A phenylalanine lies in the middle of this site, with a leucine- and alanine-rich stretch on one side and arginines toward both ends. It belongs to an ABC transporter from Pseudomonadota, perhaps represented here by a single domain, and the binder is a 113-residue nanobody.

Target sequence: MRAARRAAVAWLAAASLLGGCAAAGSPAASRDPLEPLNRAVFEFNDTVDRAVLEPVARRYHDYLPENLRMVIGNVFGNLADLWTAANQLLQGKPAEAASDLSRFVLNSTLGFAGLADIATPAGFEKHHEDFGQTLGRWGLPAGPYLVLPLLGPSSLRDAPGRFVDYQGDLVLAIDSAGQRNNALVLRTIDERAQLLRAQRLVEGAALDRYSFIRDGYLQRRRNQVYDGNPPEEEAPAYDSEDDPEAPGASGAPAAAPTTVPASVPRTDGNR

Starting nanobody: DVQLVESGGGLVQPGGSLRLSCAASESIFGGNPLAWYRQGPGEQRELVAVIYDDGTGVYADSVKGRFTISRDNAKNMVYLLMSNLRPEDTAVYYCNRDAYDPWGQGTQVTVSS

In silico complex, binder last:
């Protein structure tokens, strides 16, 4: 009876979020009001990853020569630079947009269609920008934490932002369905392989992997939205110590600066 | 082939502070996260904090708000600043960049009256 009632409450809470237009922007005491659902999706994603994606990515990492893996990463990174430049411009950062576009041009020409990364040694720093970051820059808060099936950690802001990112994804623009799907699979495998070391740091030693990954994602996304300089007044509310400004914060020490990336961070630069 | 050396441990009273250091023999921190772990007497090794290449730190629930992880890539150093220490923080503290790599000697932290 308690378990059935807990399940019913969780479904009603999820339905309320979907139907609560009038509650848009309501402050949540926790950034993870959908925790039971998110944990279930996390376990599904983890099961699929352990069964299929991780073993394939490990084989890719172990059996493909490092030089070839680097070339594959460079090609996909070069394609991503165009969308990154678009998002830089949408964020009002034209100098960074010009730099990211220069990366694309330089690597596409002198880098043999993206096989080599010539731009980074030339001083054009690689950036990673997406539409979720653009929305955050425009003032949209991340909102509730959300784990997407097969896509992993996200948020109410970042999930629709991912849909917009698909419109700027040059791999998805490939006309041949066979070539497009092969490229998508290869990119997914390569991206997963880049995270194998970071996974090992957390694997088996974290008391609650779900919470650790959630806290890491939310903090890393906040850091990314502000290019490493998040406003002090928005404490890391998910993990925050109480603040004298908040009700019931009296007597607590000031929260240490807490930055919490997803445990599956994207590394900069191809190896 | 790369050595990570933990230091900075010691005996401290409850509520005290201590800064642990993780030194690398060569420049290996760029692009790689690093983690601090601890292992109490008779306990399994527990993840304490991770710092990522962009400087973002992630903490275990038991230490949030009290511990701060930071990095200095120019000096090949990662630090763990421990504040408001409690007796349950007593452990040998380790750093590592890959859980499959050999563990160092660690540094003992003892919190006692």
């Amino acid at each position: 009876m308690r378990a059935a009632r807990r399940a019913a409450v969780a479904w009603l809470a999820a339905a309320s979020l979907l139907g609560g237009c009038a509650a848009a922007g309501s402050p949540a005491a926790s950034r993870d009001p959908l925790e039971p659902l998110n944990r279930a999706v996390f376990e599904f994603n983890d099961t699929v990853d352990r069964a299929v994606l991780e073993p394939v990515a490990r084989r890719y990492h172990d059996y493909l020569p490092e030089n070839l893996r680097m070339v594959i990463g460079n090609v996909f990174g070069n394609l991503a630079d165009l969308w990154t430049a678009a998002n830089q411009l949408l964020q009002g950062k034209p100098a960074e947009a010009a730099s990211d576009l220069s990366r694309f041009v330089l690597n596409s020409t002198l880098g043999f269609a993206g096989l080599a990364d010539i731009a980074t040694p030339a001083g054009f720093e690689k950036h990673h920008e997406d539409f979720g970051q653009t929305l955050g820059r425009w003032g949209l808060p991340a909102g509730p934490y959300l784990v997407l099936p097969l896509l992993g950690p996200s948020s109410l802001r970042d999930a629709p932002g991912r849909f917009v990112d698909y419109q700027g994804d040059l791999v998805l623009a490939i006309d041949s369905a066979g070539q497009r799907n092969n490229a998508l699979v290869l990119r997914t495998i390569d991206e997963r392989a880049q995270l194998l070391r970071a996974q090992r740091l957390v694997e088996g030693a974290a008391l609650d992997r779900y919470s650790f990954i959630r806290d890491g994602y939310l903090q890393r996304r906040r850091n990314q939205v502000y290019d490493g300089n998040p406003p002090e007044e928005e404490a890391p509310a998910y993990d925050s110590e109480d603040d004298p400004e908040a009700p019931g914060a009296s007597g607590a020490p000031a929260a240490a600066p807490t930055t919490v990336p997803a445990s599956v961070p994207r590394t900069d630069g191809n190896r | 082939d790369v050595q990570l050396v933990e230091s900075g441990g010691g005996l401290v009273q409850p509520g005290g502070s201590l800064r642990l250091s993780c030194a690398a023999s060569e420049s290996i921190f760029g692009g790689n996260p690093l983690a601090w772990y601890r292992q109490g007497p008779g306990e399994q090794r527990e993840l304490v904090a991770v710092i990522y290449d962009d400087g973002t730190g992630v903490y275990a629930d038991s230490v949030k708000g009290r511990f701060t992880i930071s990095r200095d890539n120019a000096k090949n150093m990662v630090y763990l600043l421990m504040s408001n220490l409690r007796p349950e923080d007593t452990a040998v503290y380790y750093c590592n960049r890959d859980a499959y790599d050999p563990w160092g000697q660690g540094t003992q932290v003892t919190v006692s009256s």

Numbering runs sequentially along each chain, not by an antibody scheme. The site is two helical stretches joined by a loop from Ala205 to Asp208. At the start, the nanobody's Leu47, Val50 and Val58 surround that phenylalanine, Phe212, while its CDR3 faces the target's Arg197 and Arg200 and its CDR2 reaches Arg220.

All structures and effects here come from computation, not experiment. Each design is made from, and compared with, the best one so far, called the parent.

## Design 1: V58I/R97L

Is predicted binding lower or higher after V58I/R97L?

Result: Lower.

In CDR2, Ile58 packs against the target's Phe212 and Gly216, just as valine does. In CDR3, Leu97 removes a positive charge near the target's Arg197 but only grazes that residue and Leu201. The pose shifts, and these contacts do not explain the loss.

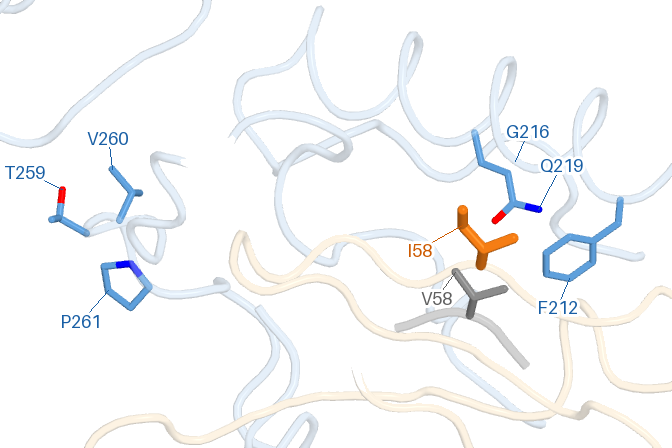
V58I beside the target's Phe212, Gly216 and Gln219, with the old side chain gray, the new one orange and the target blue. Here and below, any dashes link polar atoms that lie close in one sampled model; a bond that most other predictions lack is treated as absent in the text.

## Design 2: L34V

Does L34V cost us anything in predicted binding?

Result: No, it holds about level.

Leucine and valine at this CDR1 position both merely brush the target's Leu201, so shortening the side chain probably gives up little. The starting nanobody remains the parent.

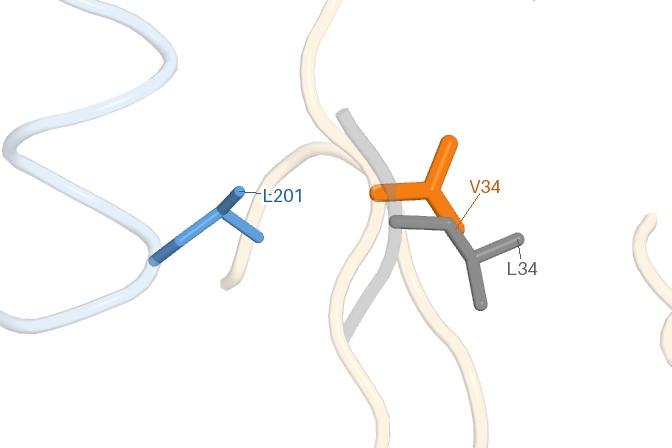
L34V near the target's Leu201.

## Design 3: R97D

Is modelled binding preserved in the R97D variant?

Result: Preserved and improved.

The nanobody's Arg97 sits close to the target's Arg197, positive against positive. Aspartate turns that encounter into a salt bridge, and the charge reversal plausibly accounts for the gain. The pose also adjusts, giving the nanobody's Asp54 a hydrogen bond to the target's Asn223. R97D is carried forward.

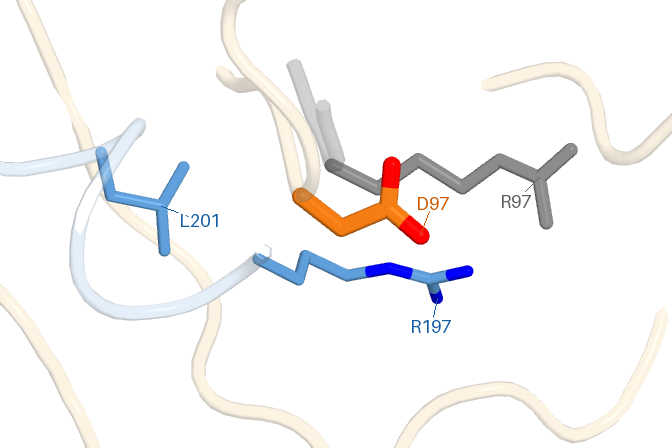
R97D with the target's Arg197 and Leu201.

## Design 4: D54A/Y100D

Is D54A/Y100D expected to weaken or strengthen the association?

Result: It weakens the predicted association greatly.

Asp54 in CDR2 forms a salt bridge with the target's Arg220 and hydrogen bonds with Asn223, whereas alanine keeps only a faint contact with Asn223. In CDR3, Asp100 packs on the target's Arg200 as tyrosine does and adds a salt bridge, but the nanobody adopts a different pose. Losing Asp54 is a likely cause, though the two replacements cannot be separated.

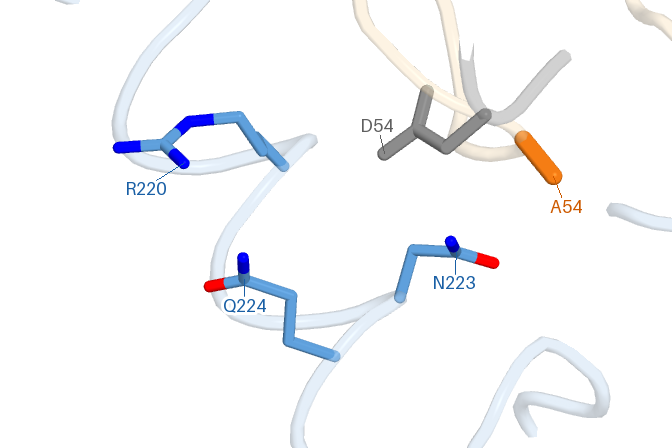
D54A with the target's Arg220, Asn223 and Gln224.

## Design 5: G31K

Does G31K move computed binding up or down?

Result: Neither; it is essentially the same.

Neither glycine nor lysine at this CDR1 position makes steady contact with the target. The pose shifts and the nanobody's Asp54 loses its salt bridge to Arg220, so that bridge alone seems dispensable. The parent is unchanged.

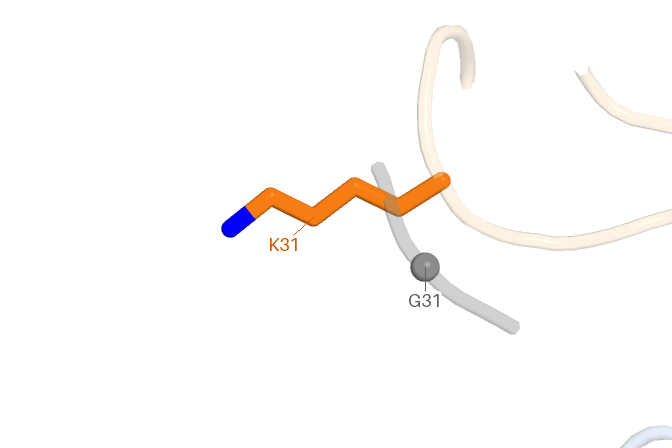
G31K, with no target residue close enough to be drawn.

## Design 6: L34M/V58L

Is there a predicted cost to L34M/V58L?

Result: Yes, a large one.

Met34 is as marginal against the target's Leu201 as leucine is. Leu58 keeps valine's packing on the target's Phe212 and Gly216 but drops Asp215. More is lost in the framework: Tyr37 leaves the target's Ala205, and Leu47 loses its backbone hydrogen bond to Ala205 and its packing on Ala206. A bulkier residue at 58 may push the nanobody off this loop, which would also fit the setback with isoleucine, but neither is tested alone.

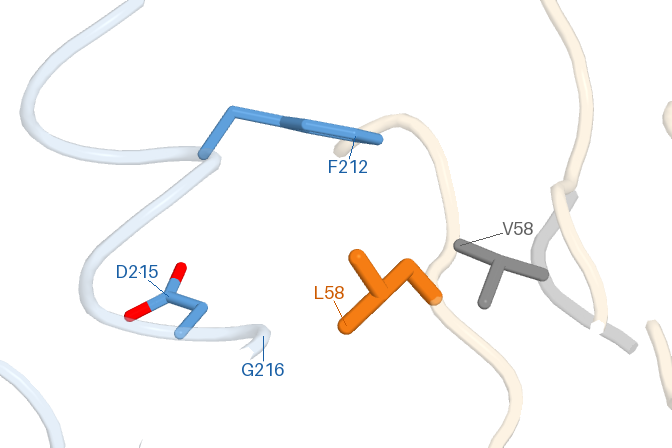
V58L with the target's Phe212, Asp215 and Gly216.

## Design 7: D97E

Does modelled binding survive D97E?

Result: Yes, it is essentially preserved.

Glutamate keeps the negative charge but gives up aspartate's salt bridge, only skimming the target's Arg197 and Leu201. This suggests that the benefit at 97 comes from having an acid in place of arginine, more than from one precise pairing. Asp97 stays in the parent.

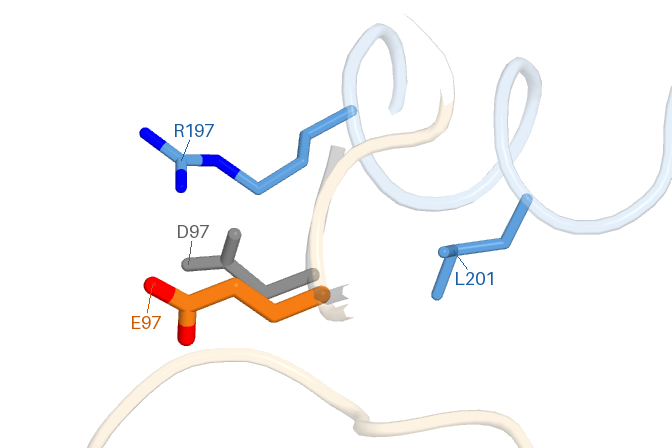
D97E with the target's Arg197 and Leu201.

## Design 8: T56P/Y100N

Does T56P/Y100N weaken or strengthen the computed association?

Result: It weakens it.

Thr56 in CDR2 rests against the target's Gln219 and Arg220. Proline packs on Asn223 instead, and the nanobody's Asp54 loses a hydrogen bond to that residue. Meanwhile, Asn100 hardly reaches the target's Arg200, where tyrosine's broad ring packs. Either change could be responsible.

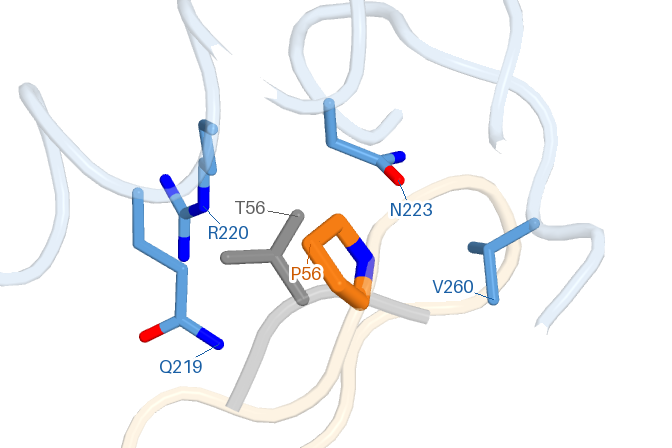
T56P with the target's Gln219, Arg220 and Asn223.

## Design 9: V50Y/T56Y

Is predicted binding lower or higher with V50Y/T56Y?

Result: Much lower.

In CDR2, Tyr50 extends valine's contact with the target's Phe212 to Leu201 and Val202, while Tyr56 keeps Gln219 but loses Arg220. The nanobody's Leu47 gives up its packing on Val202 and Ala206 and its backbone bond to Ala205. One or both rigid rings may be too bulky, gaining contacts at their neighbors' expense.

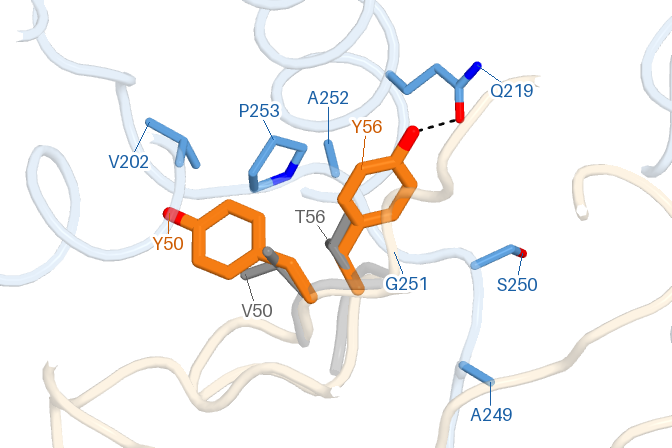
V50Y/T56Y near the target's Val202 and Gln219, with the old binder laid onto the new pose.

## Design 10: Y52L/Y59H

Does Y52L/Y59H cost us any computed binding?

Result: No, the prediction improves.

Both positions are in CDR2. Leu52 packs on the target's Arg220 as tyrosine does; an arginine's long stem can suit a greasy partner. His59, like the tyrosine it replaces, sits at the very edge of Phe212. The pose shifts, but the contacts offer no clear reason for the gain. Both replacements join R97D in the parent.

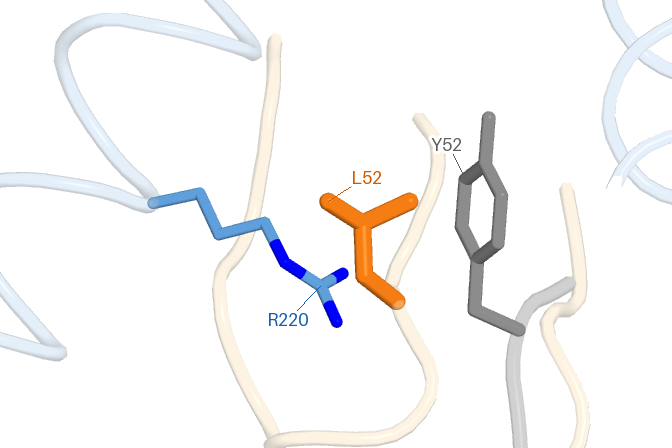
Y52L with the target's Arg220.

## Design 11: A35P/G57F

Is predicted binding preserved in the A35P/G57F variant?

Result: No, it is sharply reduced, and no reliable pose emerges.

In the parent, Ala35 of CDR1 packs on the target's Leu201, and Gly57 of CDR2 lightly touches Gln219. Proline removes a backbone hydrogen bond donor, and phenylalanine puts a large ring where there was no side chain. Either could distort the binding surface, but the new contacts are too uncertain to interpret.

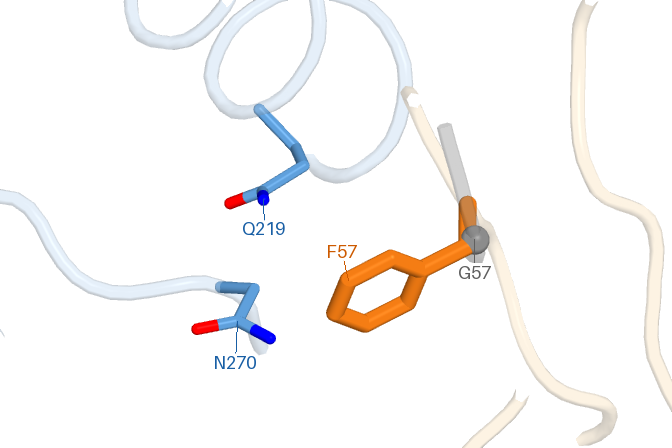
G57F with the target's Gln219 and Asn270.

## Design 12: L52D/N96L

Does L52D/N96L loosen or tighten the modelled association?

Result: It loosens it.

Asp52 trades leucine's packing on the target's Arg220 for a salt bridge. In CDR3, Leu96 is no more engaged with the target's Leu201 than asparagine is. The framework loses its hold on the target's loop: Glu46 leaves Leu207, and Leu47 loses Ala206 and the backbone bond to Ala205. The new salt bridge apparently cannot compensate.

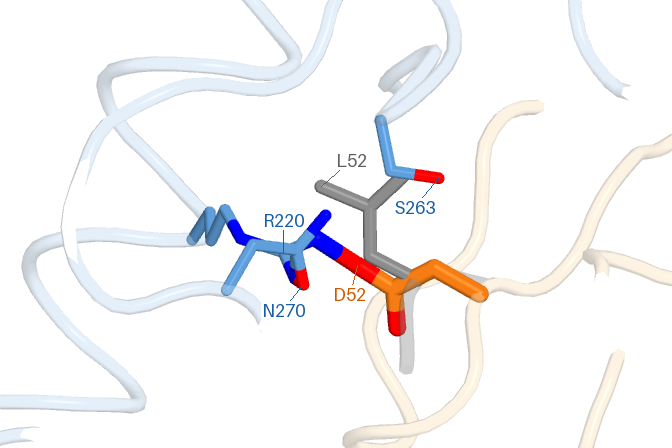
L52D with the target's Arg220, Ser263 and Asn270.

## Design 13: D54T/H59M

Is computed binding lower or higher after D54T/H59M?

Result: Far lower.

Asp54 engages the target's Arg220 and Asn223, while threonine makes no lasting contact. Met59, like histidine, stays on the fringe of the target's Phe212. As the pose shifts, the nanobody's Asn32 gains a hydrogen bond to Arg197, but its Lys64 nears the like-charged Arg214, and Tyr37, Glu46 and Leu47 all lose loop contacts. Both designs lacking Asp54 fare badly, which points to its importance, although each carries a second replacement.

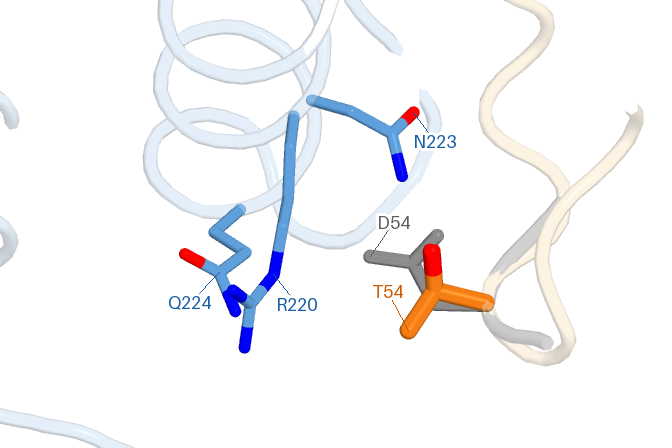
D54T with the target's Arg220, Asn223 and Gln224.

## Design 14: T56S

Does T56S carry a cost in predicted binding?

Result: Yes, it falls.

Threonine packs on the target's Gln219 and Arg220 and, in this parent, hydrogen bonds to Asn223. Serine, one methyl group smaller, keeps only Gln219. The nanobody's Glu46, Leu52 and Ala99 lose packing too. Threonine's compact, branched shape probably helps seat CDR2, consistent with the losses in the designs carrying proline or tyrosine here.

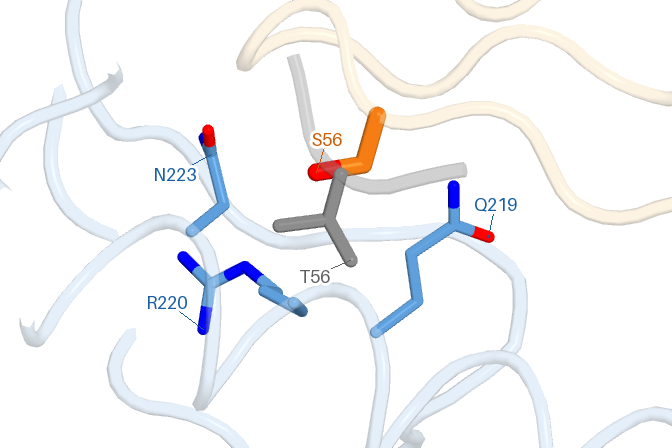
T56S with the target's Gln219, Arg220 and Asn223.

## Design 15: N96I/A99W

Is modelled binding maintained with N96I/A99W?

Result: No, it is reduced.

In CDR3, Ile96 packs on the target's Leu201, which asparagine only brushes. Trp99 exchanges alanine's contact with Arg200 for Gly204, and Tyr100 picks up the target's Glu203. However, the framework's Tyr37, Glu46 and Leu47 come away from Leu201, Leu207 and Val202, respectively. The added bulk seems to displace more useful packing than it supplies.

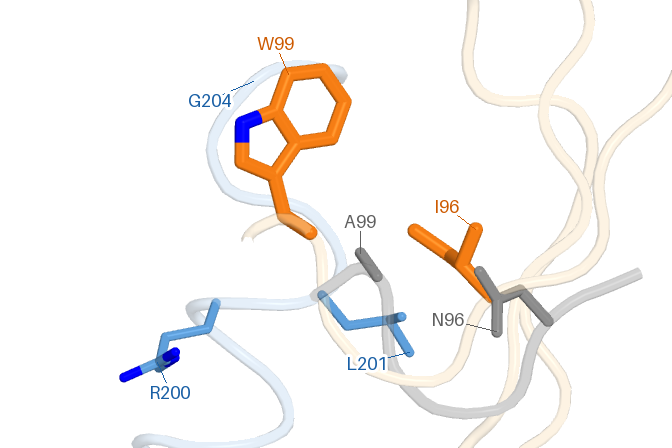
N96I/A99W with the target's Arg200, Leu201 and Gly204.

## Design 16: N32K/V50M

Does N32K/V50M weaken or strengthen the predicted association?

Result: It strengthens it.

Where valine packs only on the target's Phe212, Met50 also reaches Ala198, Leu201 and Val202. Its flexible chain may fill this hydrophobic patch more comfortably than a tyrosine ring. In CDR1, Lys32 packs against the target's Arg197, which asparagine scarcely touches, though it brings a like charge close. Methionine is the more obvious contributor, but neither is tested alone. Both are kept.

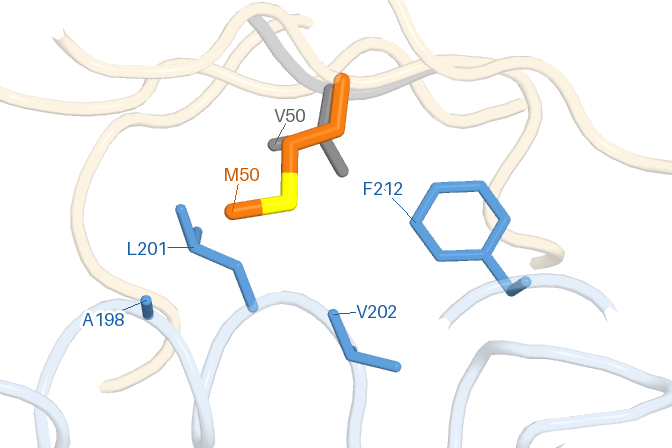
V50M with the target's Ala198, Leu201, Val202 and Phe212.

## What this target wants

The best design overall is N32K/V50M/Y52L/Y59H/R97D. It has a confidently modelled interface and is predicted to bind far better than the start.

Final nanobody: DVQLVESGGGLVQPGGSLRLSCAASESIFGGKPLAWYRQGPGEQRELVAMILDDGTGVHADSVKGRFTISRDNAKNMVYLLMSNLRPEDTAVYYCNDDAYDPWGQGTQVTVSS

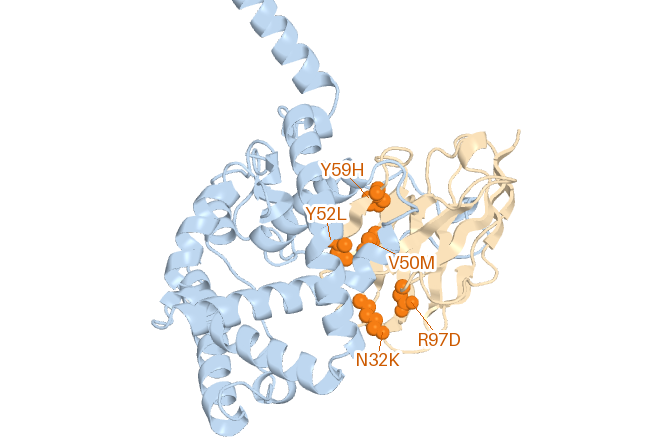
The final complex, with the target pale blue, the nanobody pale orange and the side chains that differ from the start as orange spheres.

The predictions favor a hydrophobic center that is filled without crowding: the nanobody's Leu47, Met50 and Val58 around the target's Phe212, and a small Ala35 against Leu201. They also favor keeping Tyr37, Glu46 and Leu47 on the target's loop. Every design that loses the backbone bond between Leu47 and the target's Ala205 falls behind its parent.

Toward the target's Arg220 and Asn223, the preferred side chains are an aspartate at 54, a threonine at 56 and a leucine at 52. Toward Arg197 and Arg200, the models favor an acid at 97, either aspartate or glutamate, alongside the salt-bridging Asp98. Asp97 itself has no steady contact in the final model, and Lys32 is tolerated nearby, so charge matching is only a guide.

The predictions argue against arginine at 97 and serine at 56. Paired replacements also warn, less firmly, against removing Asp54, enlarging Val58, introducing proline at 35 or 56, or placing large rings at 50, 56, 57 or 99. A new salt bridge or extra packing does not appear to pay when the framework loses its grip on the loop.